Reading side-chain swaps in a minibinder for shikimate kinase

Target, shikimate kinase from Halolactibacillus: MTPIYLVGFMGSGKTTVGKALAELKQQPLIDLDQLIEQQEKKPITAIFKDDGEAYFRQVEHDALIQTFEYEGIVSTGGGVIERADNRAWLTDKQVVFLETPWSMIVERLKHDKTRPLWQQGLAEKEHLFNRRQPFYEEVSRCVIDTRISTPTELAKRIMTQLGR

Starting binder, 79 residues: QSNEVPLEEALQIAKNYLKGAPGISNKQFEEDFLKLIALYVDPKDEEKAAEEIEEILASMTPDQLDYFLDLEEYMFKIN

Backbone model:
């Protein structure tokens, strides 16, 4: 059984919906960033410190391709779609775009007390959000509006739309 | 282990990360980038830091901004 890939901006609910979907399907949730950290045996910030951005993007690409050998749900980082060969690879996979409006992402993240200054530069961060939206749409087989549903309801809709 | 990064380490991460941006870097961008990292990690005065962050981000080109924001996503992620 091929994996289901969840894409979307940070704060779109990829982890929460991914967990609900994994429970419903009785399959693992694979967090791509955690897989990279497990394989490199250090956190991504240490990868940036020791090896740099270009190296990270290459191992991210390699890890993405490797996930196809697994069964389960793959939660991707928000920037995974920035690299064109990642987008090309994803276009024929079971990809779900979790579409969350910018205002909801801001609301979810402004209550995060561990990042008191993240709220700065919201207009600039919205530009990043808007630039990424077409990429998420490009790679997705289906688009799930997250505005009015619980994670379990969203997971059930994903299963229905993918015929799984 | 704490997922928060000390200032000295954060600056080292940023310096090495900036090596990947030859097409969008100049001396001012590199200085602004490092100042942003310091303001996010060790603001000293949160209200003043917020003002400085807004000014620096507004001065960046779209490509420069994307490059900074990509690092910010990982720098402040809790694992």
């Amino acid at each position: 059984m091929t994996p289901i890939y969840l894409v979307g901006f940070m704060g779109s609910g990829k982890t929460t919906v991914g967990k609900a979907l994994a429970e419903l399907k009785q399959q693992p949730l694979i967090d791509l960033d955690q897989l990279i950290e497990q394989q490199e045996k250090k956190p991504i910030t240490a990868i940036f410190k020791d090896d740099g951005e270009a190296y990270f993007r290459q191992v991210e690409h390699d890890a993405l391709i490797q996930t196809f050998e697994y069964e389960g749900i793959v939660s991707t980082g928000g920037g995974v779609i920035e690299r064109a060969d990642n987008r090309a690879w994803l276009t024929d996979k079971q990809v779900v775009f979790l579409e969350t409006p910018w205002s909801m992402i801001v609301e979810r993240l402004k209550h995060d007390k561990t990042r008191p200054l993240w709220q700065q530069g919201l207009a600039e961060k919205e530009h990043l959000f808007n630039r990424r939206q077409p990429f998420y749409e490009e790679v997705s087989r289906c688009v799930i509006d997250t505005r009015i549903s619980t994670p379990t309801e969203l997971a059930k809709r994903i299963m229905t739309q993918l015929g799984r | 282990q704490s997922n928060e990064v000390p200032l000295e380490e954060a600056l080292q991460i940023a310096k090495n990360y900036l090596k990947g941006a030859p097409g969008i870097s100049n001396k001012q961008f590199e200085e602004d980038f490092l100042k942003l990292i310091a303001l996010y990690v060790d603001p000293k005065d949160e209200e003043k830091a917020a003002e400085e962050i807004e000014e620096i981000l507004a001065s960046m080109t779209p490509d420069q901004l994307d490059y900074f924001l990509d690092l910010e996503e990982y720098m402040f992620k809790i694992n």

The target site included a helical stretch with exposed hydrophobic side chains (Ile44, Phe48, Phe56), a loop running through Arg115 and Leu117, and a charged helix bearing Glu124, Lys125, Arg131 and Arg132. All structures here were modeled, so every effect on binding is a prediction rather than a measurement. Each round was compared with the parent sequence, the best design up to that point.

1. The swap E73Q, in binder helix 4, gave higher predicted affinity and entered the parent sequence. Gln73 kept the glutamate's contact with target Met10 but gave up its salt bridge to target Arg132. Elsewhere, binder Ile78 reached target Trp118, and binder Asp70 no longer sat near the like-charged target Glu82. Those shifts may have outweighed the lost charge pairing.

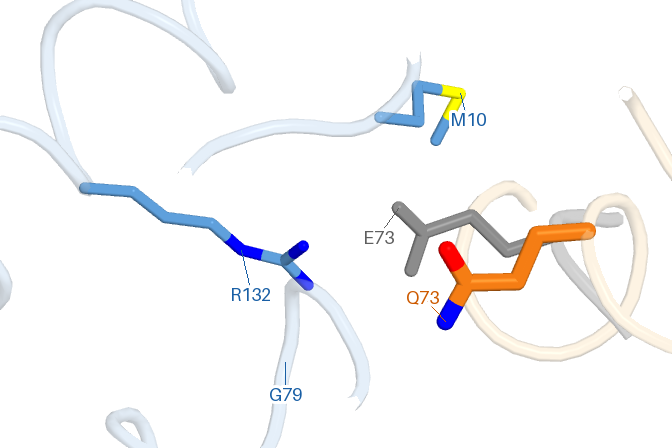
E73Q, with the old side chain in gray, the new one in orange, and target Met10, Gly79 and Arg132 in blue. These views use one predicted model apiece and draw its polar contacts as dashes; the discussion ignores those that don't recur across predictions.

2. Together, Y40E, D66P and L69K were predicted to be severely damaging. No reliable binding arrangement emerged. In the parent sequence, Tyr40 had rested on target Leu117, Asp66 had paired with target Arg131, and Leu69 had lain against target Lys125 and Leu128. Proline could have distorted helix 4 and lysine could have repelled target Lys125, but neither swap was tested alone.

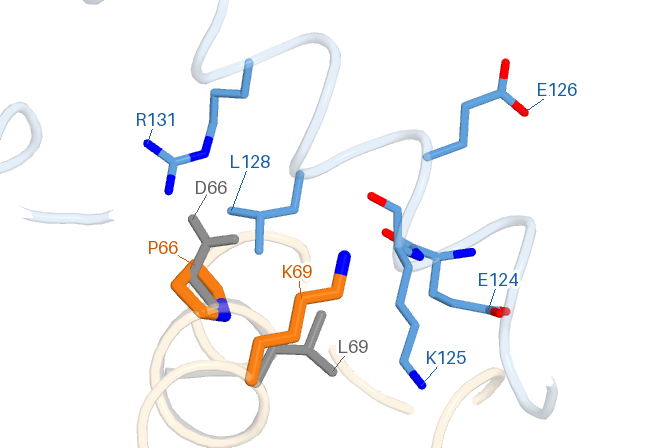
D66P and L69K, overlaid on the parent pose, with target Lys125, Leu128 and Arg131.

3. With Q1K, Q12E and I53E, predicted affinity was lower. Binder position 1 made no lasting contact either way, and Glu12 only grazed target Lys49 despite their opposite charges. Ile53, in helix 3, had nestled against target Leu117 and Gln120, whereas glutamate just brushed the leucine, plausibly a poor partner for a charge.

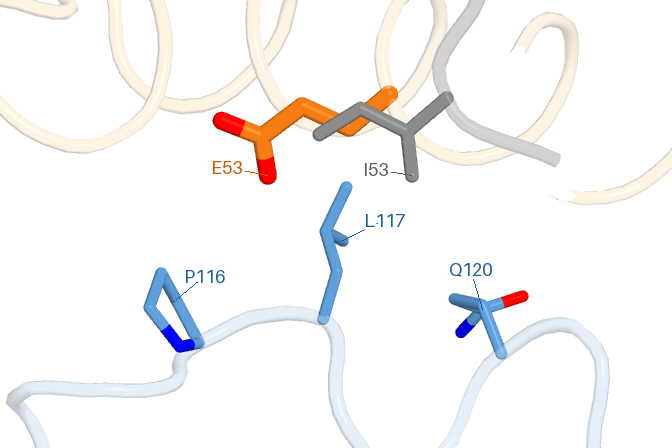
I53E beside target Pro116, Leu117 and Gln120.

4. Predicted affinity was far lower after Y17L, Y40E and E72F, and the binder could not be placed with confidence. The swaps removed Tyr17's ring from target Phe48 and Glu53, Tyr40's ring from target Leu117, and the charge that paired Glu72 with target Lys125. Any of these could have mattered.

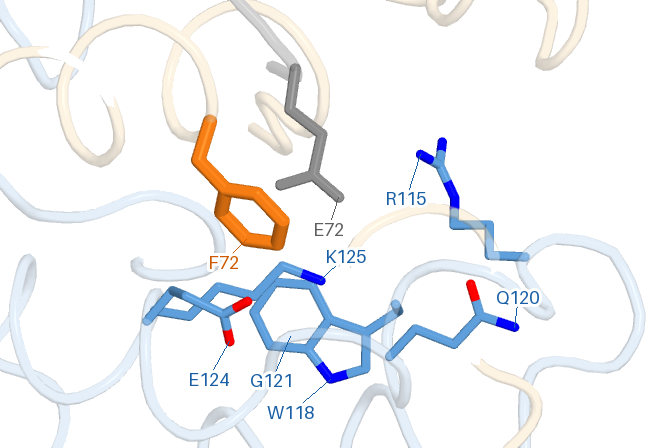
E72F among target Trp118, Glu124 and Lys125.

5. The combination L57N, D66L and D70W was predicted to be damaging. Leu66 and Trp70 still touched the target, but the aspartates' salt bridges to target Arg57, Arg131 and Arg132 were gone. Binder Asn57 only skimmed target Glu124, where leucine had fitted closely. Greasy contact apparently made a poor trade for charge pairing, though the effects were not separated.

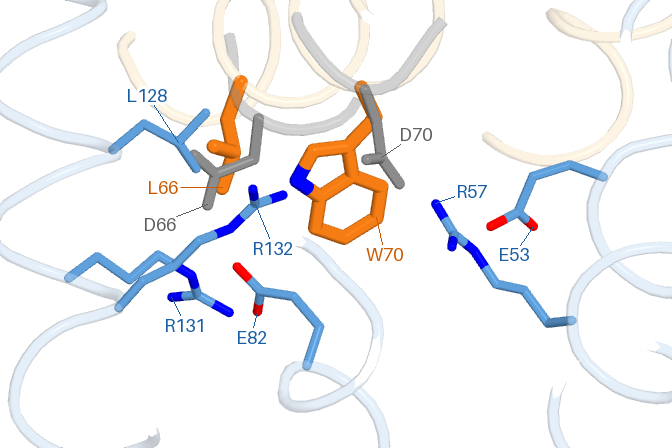
D70W and D66L with target Arg57, Glu82, Arg131 and Arg132.

6. E4D was predicted to be tolerated, with no real gain, so the parent sequence stood. Neither acid, in the binder's N-terminal loop, made steady contact with the target.

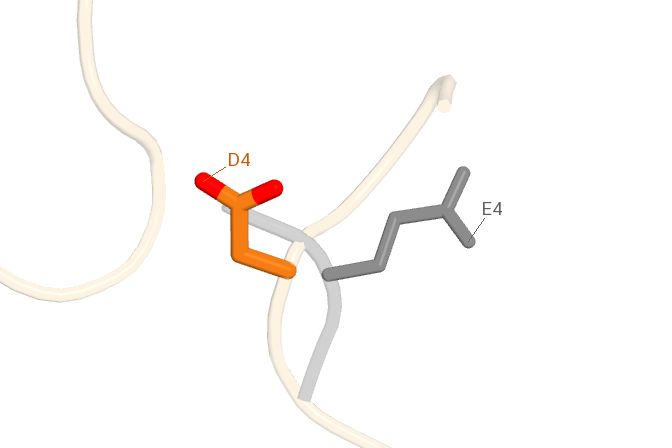
E4D, with no target residue near enough to draw.

7. E9H, Y74L and F76E left predicted affinity much lower. The model found no dependable pose. Binder Glu9 had formed a salt bridge with target Lys49, Tyr74 had covered target Ile44, Phe48 and Phe56, and Phe76 had leaned on target Arg115. Leucine may have been too small for the tyrosine's patch, but the other swaps clouded that reading.

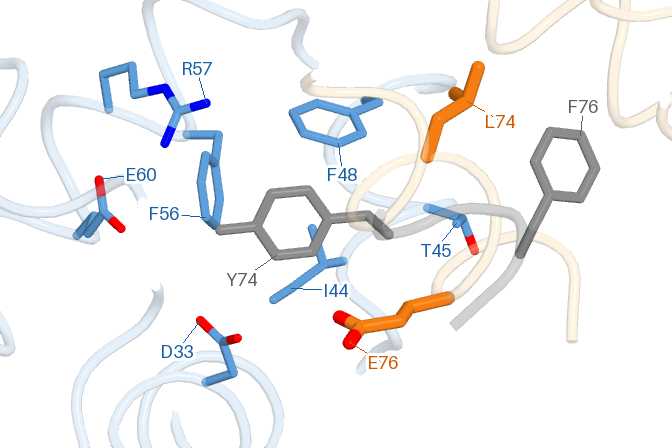
Y74L and F76E, overlaid on the parent pose, with target Ile44, Phe48 and Phe56.

8. S2N, N3F and L65A were predicted to be strongly advantageous, and all joined the parent sequence. Neither new N-terminal residue held a steady contact, and Ala65, in helix 4, touched target Glu124 as leucine had. Binder Leu69 also reached that glutamate and Lys77 settled against target Arg115, while some contacts with target Leu117 faded. A smaller residue at 65 may have let the helix reseat, but the contacts did not clearly explain the gain or single out a swap.

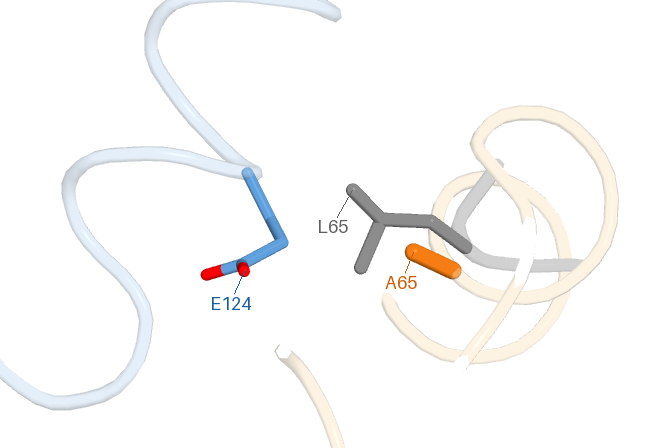
L65A next to target Glu124.

9. For N16H, Y17H and Y74E, predicted affinity was far lower. No convincing complex formed in the model. Binder Asn16 had hydrogen-bonded to the backbone of target Phe48 and Lys49, and both tyrosines had touched that phenylalanine, so all three swaps disturbed the same patch.

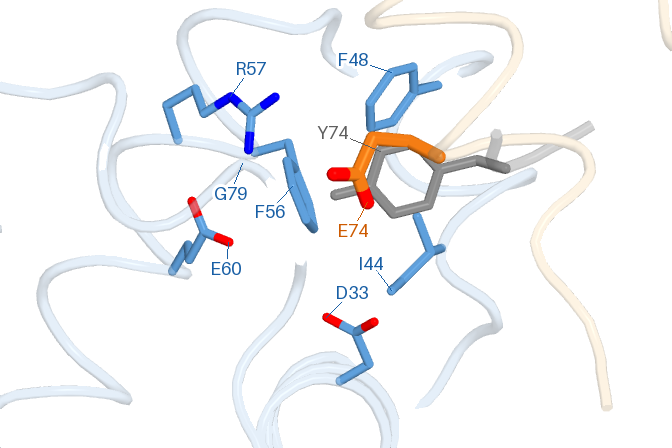
Y74E with target Ile44, Phe48, Phe56 and Arg57.

10. Q1K, N16F and Y40D were predicted to be very damaging. Binder Lys1 stayed clear of the target. Phe16 lay against target Lys49 and Asp50, but its ring could not supply asparagine's hydrogen bonds, and Asp40 scarcely reached target Leu117. Both losses probably contributed.

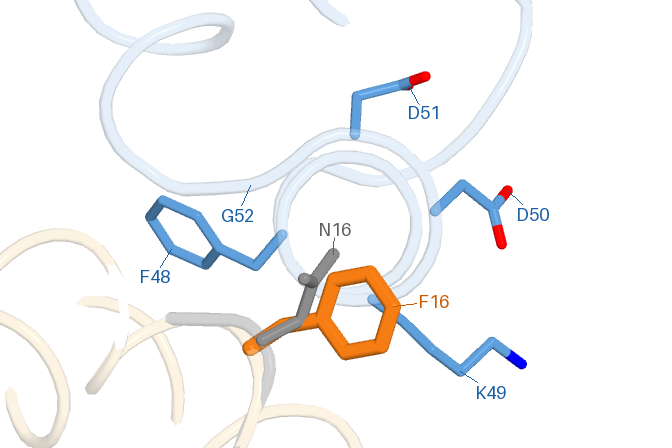
N16F beside target Phe48, Lys49 and Asp50.

11. E4D, now in the updated parent sequence, left predicted affinity essentially unchanged and was not kept. The binder residue again had no stable partner on the target.

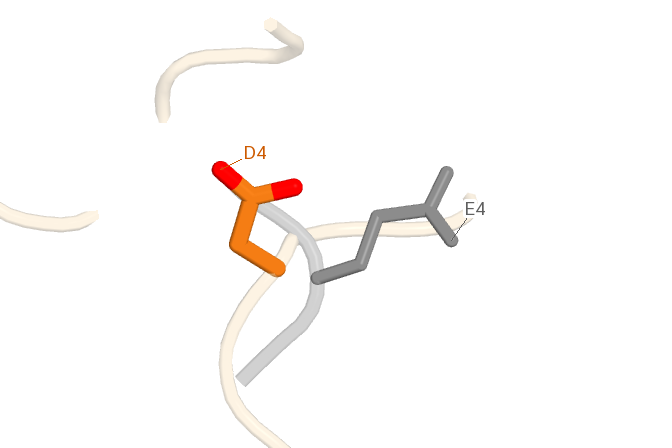
E4D, with no target residue within drawing range.

12. The swap F76Y was predicted to be tolerated but was not adopted. In the binder's C-terminal loop, tyrosine met target Arg115 more fully than phenylalanine had. However, binder Ile78 lost its backbone hydrogen bond with target Thr114, and Leu69 left target Leu128, perhaps cancelling the benefit.

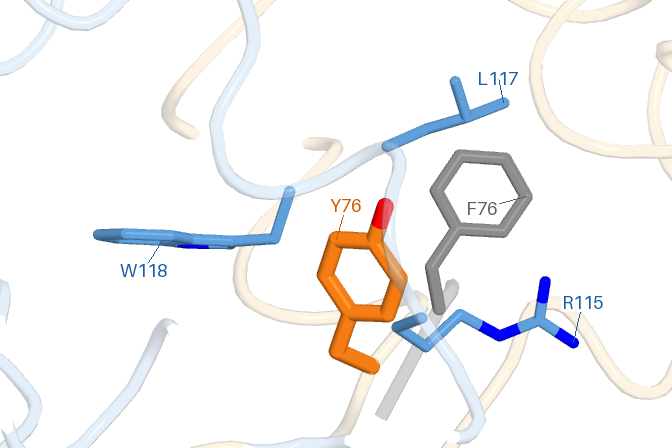
F76Y near target Arg115, Leu117 and Trp118.

13. Predicted affinity was much lower with I13V, Y17L and F76H. Although binder His76 contacted target Arg115, the shorter Val13 lost target Thr45, and Leu17 kept target Phe48 but lost Glu53. The salt bridge from binder Glu9 to target Lys49 also disappeared, suggesting that helix 1 had loosened.

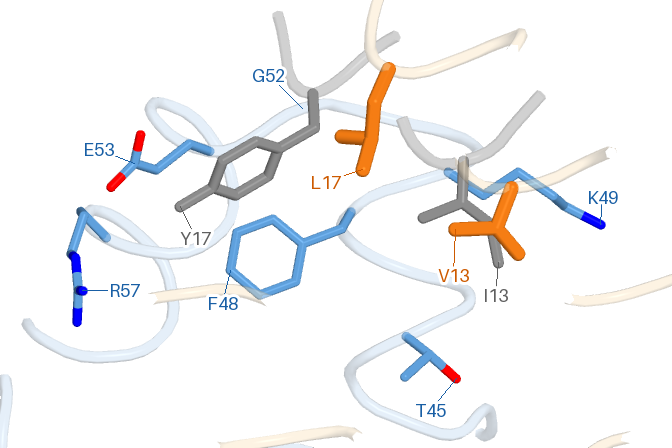
I13V and Y17L facing target Thr45, Phe48, Lys49 and Glu53.

14. Q1M, Y74E and F76Q were predicted to be heavily damaging. New contacts did form: binder Met1 touched target Pro116, Gln76 hydrogen-bonded to target Arg115, and Glu74 paired with target Arg57. Yet Glu74 lost target Ile44 and brought its charge near target Asp33 and Glu60. Repulsion and the cost of burying an acid against phenylalanines were plausible causes.

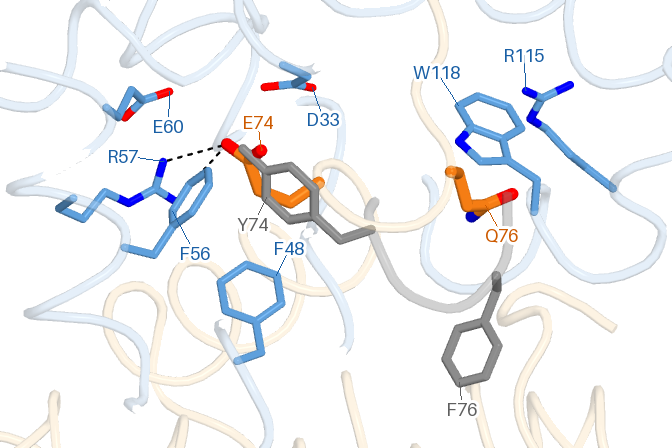
Y74E and F76Q with target Asp33, Phe56, Arg57, Glu60 and Arg115.

15. Y67W made no appreciable difference to predicted affinity, and the parent sequence kept its tyrosine. Both rings lay against target Glu53, so this helix 4 position seemed to have room for either.

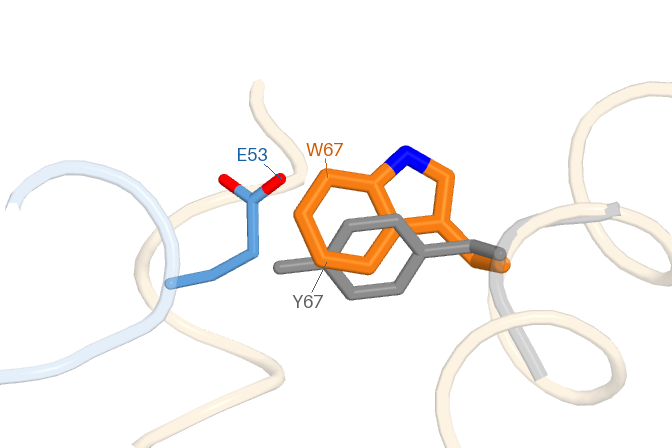
Y67W against target Glu53.

16. After Y17V, predicted affinity was far lower. Valine still touched target Phe48 but fell short of target Glu53, which now sat near the like-charged binder Asp70. Binder Ile78 also lost its hydrogen bond to target Thr114. This single swap suggested that tyrosine's broad ring and reach mattered, consistent with the earlier combinations containing leucine or histidine here.

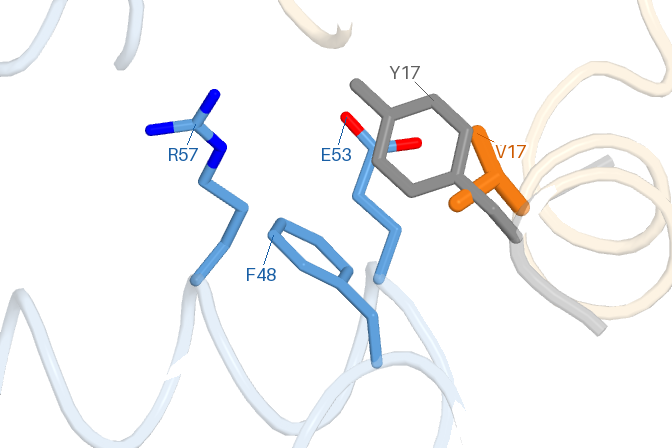
Y17V with target Phe48, Glu53 and Arg57.

The best design came from round 8 and carried S2N, N3F, L65A and E73Q. Its modeled interface was confident, and its predicted affinity was far higher than the starting binder's.

Final binder: QNFEVPLEEALQIAKNYLKGAPGISNKQFEEDFLKLIALYVDPKDEEKAAEEIEEILASMTPDQADYFLDLEQYMFKIN

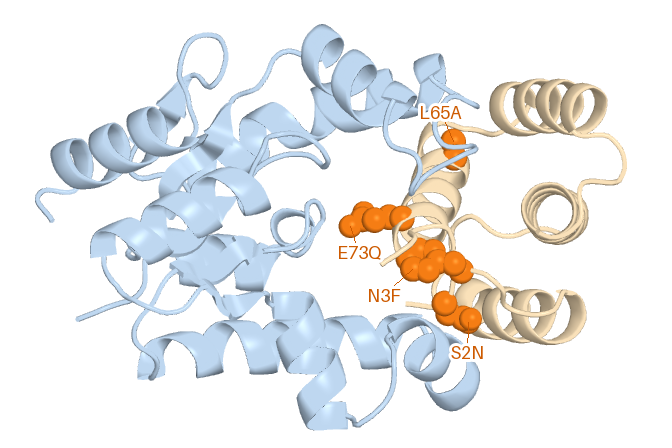
The final complex, with the target in pale blue, the binder in pale orange and the changed side chains as orange spheres.

For this target, the predictions favor aromatic cover around its Phe48, from binder Tyr17 (the best-supported case) and Tyr74. Nearby, they favor binder Ile13 for packing and Asn16 for hydrogen bonds to the target backbone. They also favor uncharged bulk at binder positions 40 and 53, facing target Leu117 and Gln120, and acids at binder positions 9, 66, 70 and 72, opposite target Lys49, Arg131, Arg132 and Lys125. Apart from Tyr17, these preferences rest on combined swaps.

Neutral glutamine was preferred to glutamate at binder position 73, and alanine at 65 belonged to the most favorable combination. Positions 4, 67 and 76 accepted conservative swaps. The predictions argue against shrinking Tyr17, putting acids at 40, 53 or 74, or trading the helix 4 aspartates for proline or hydrophobic bulk.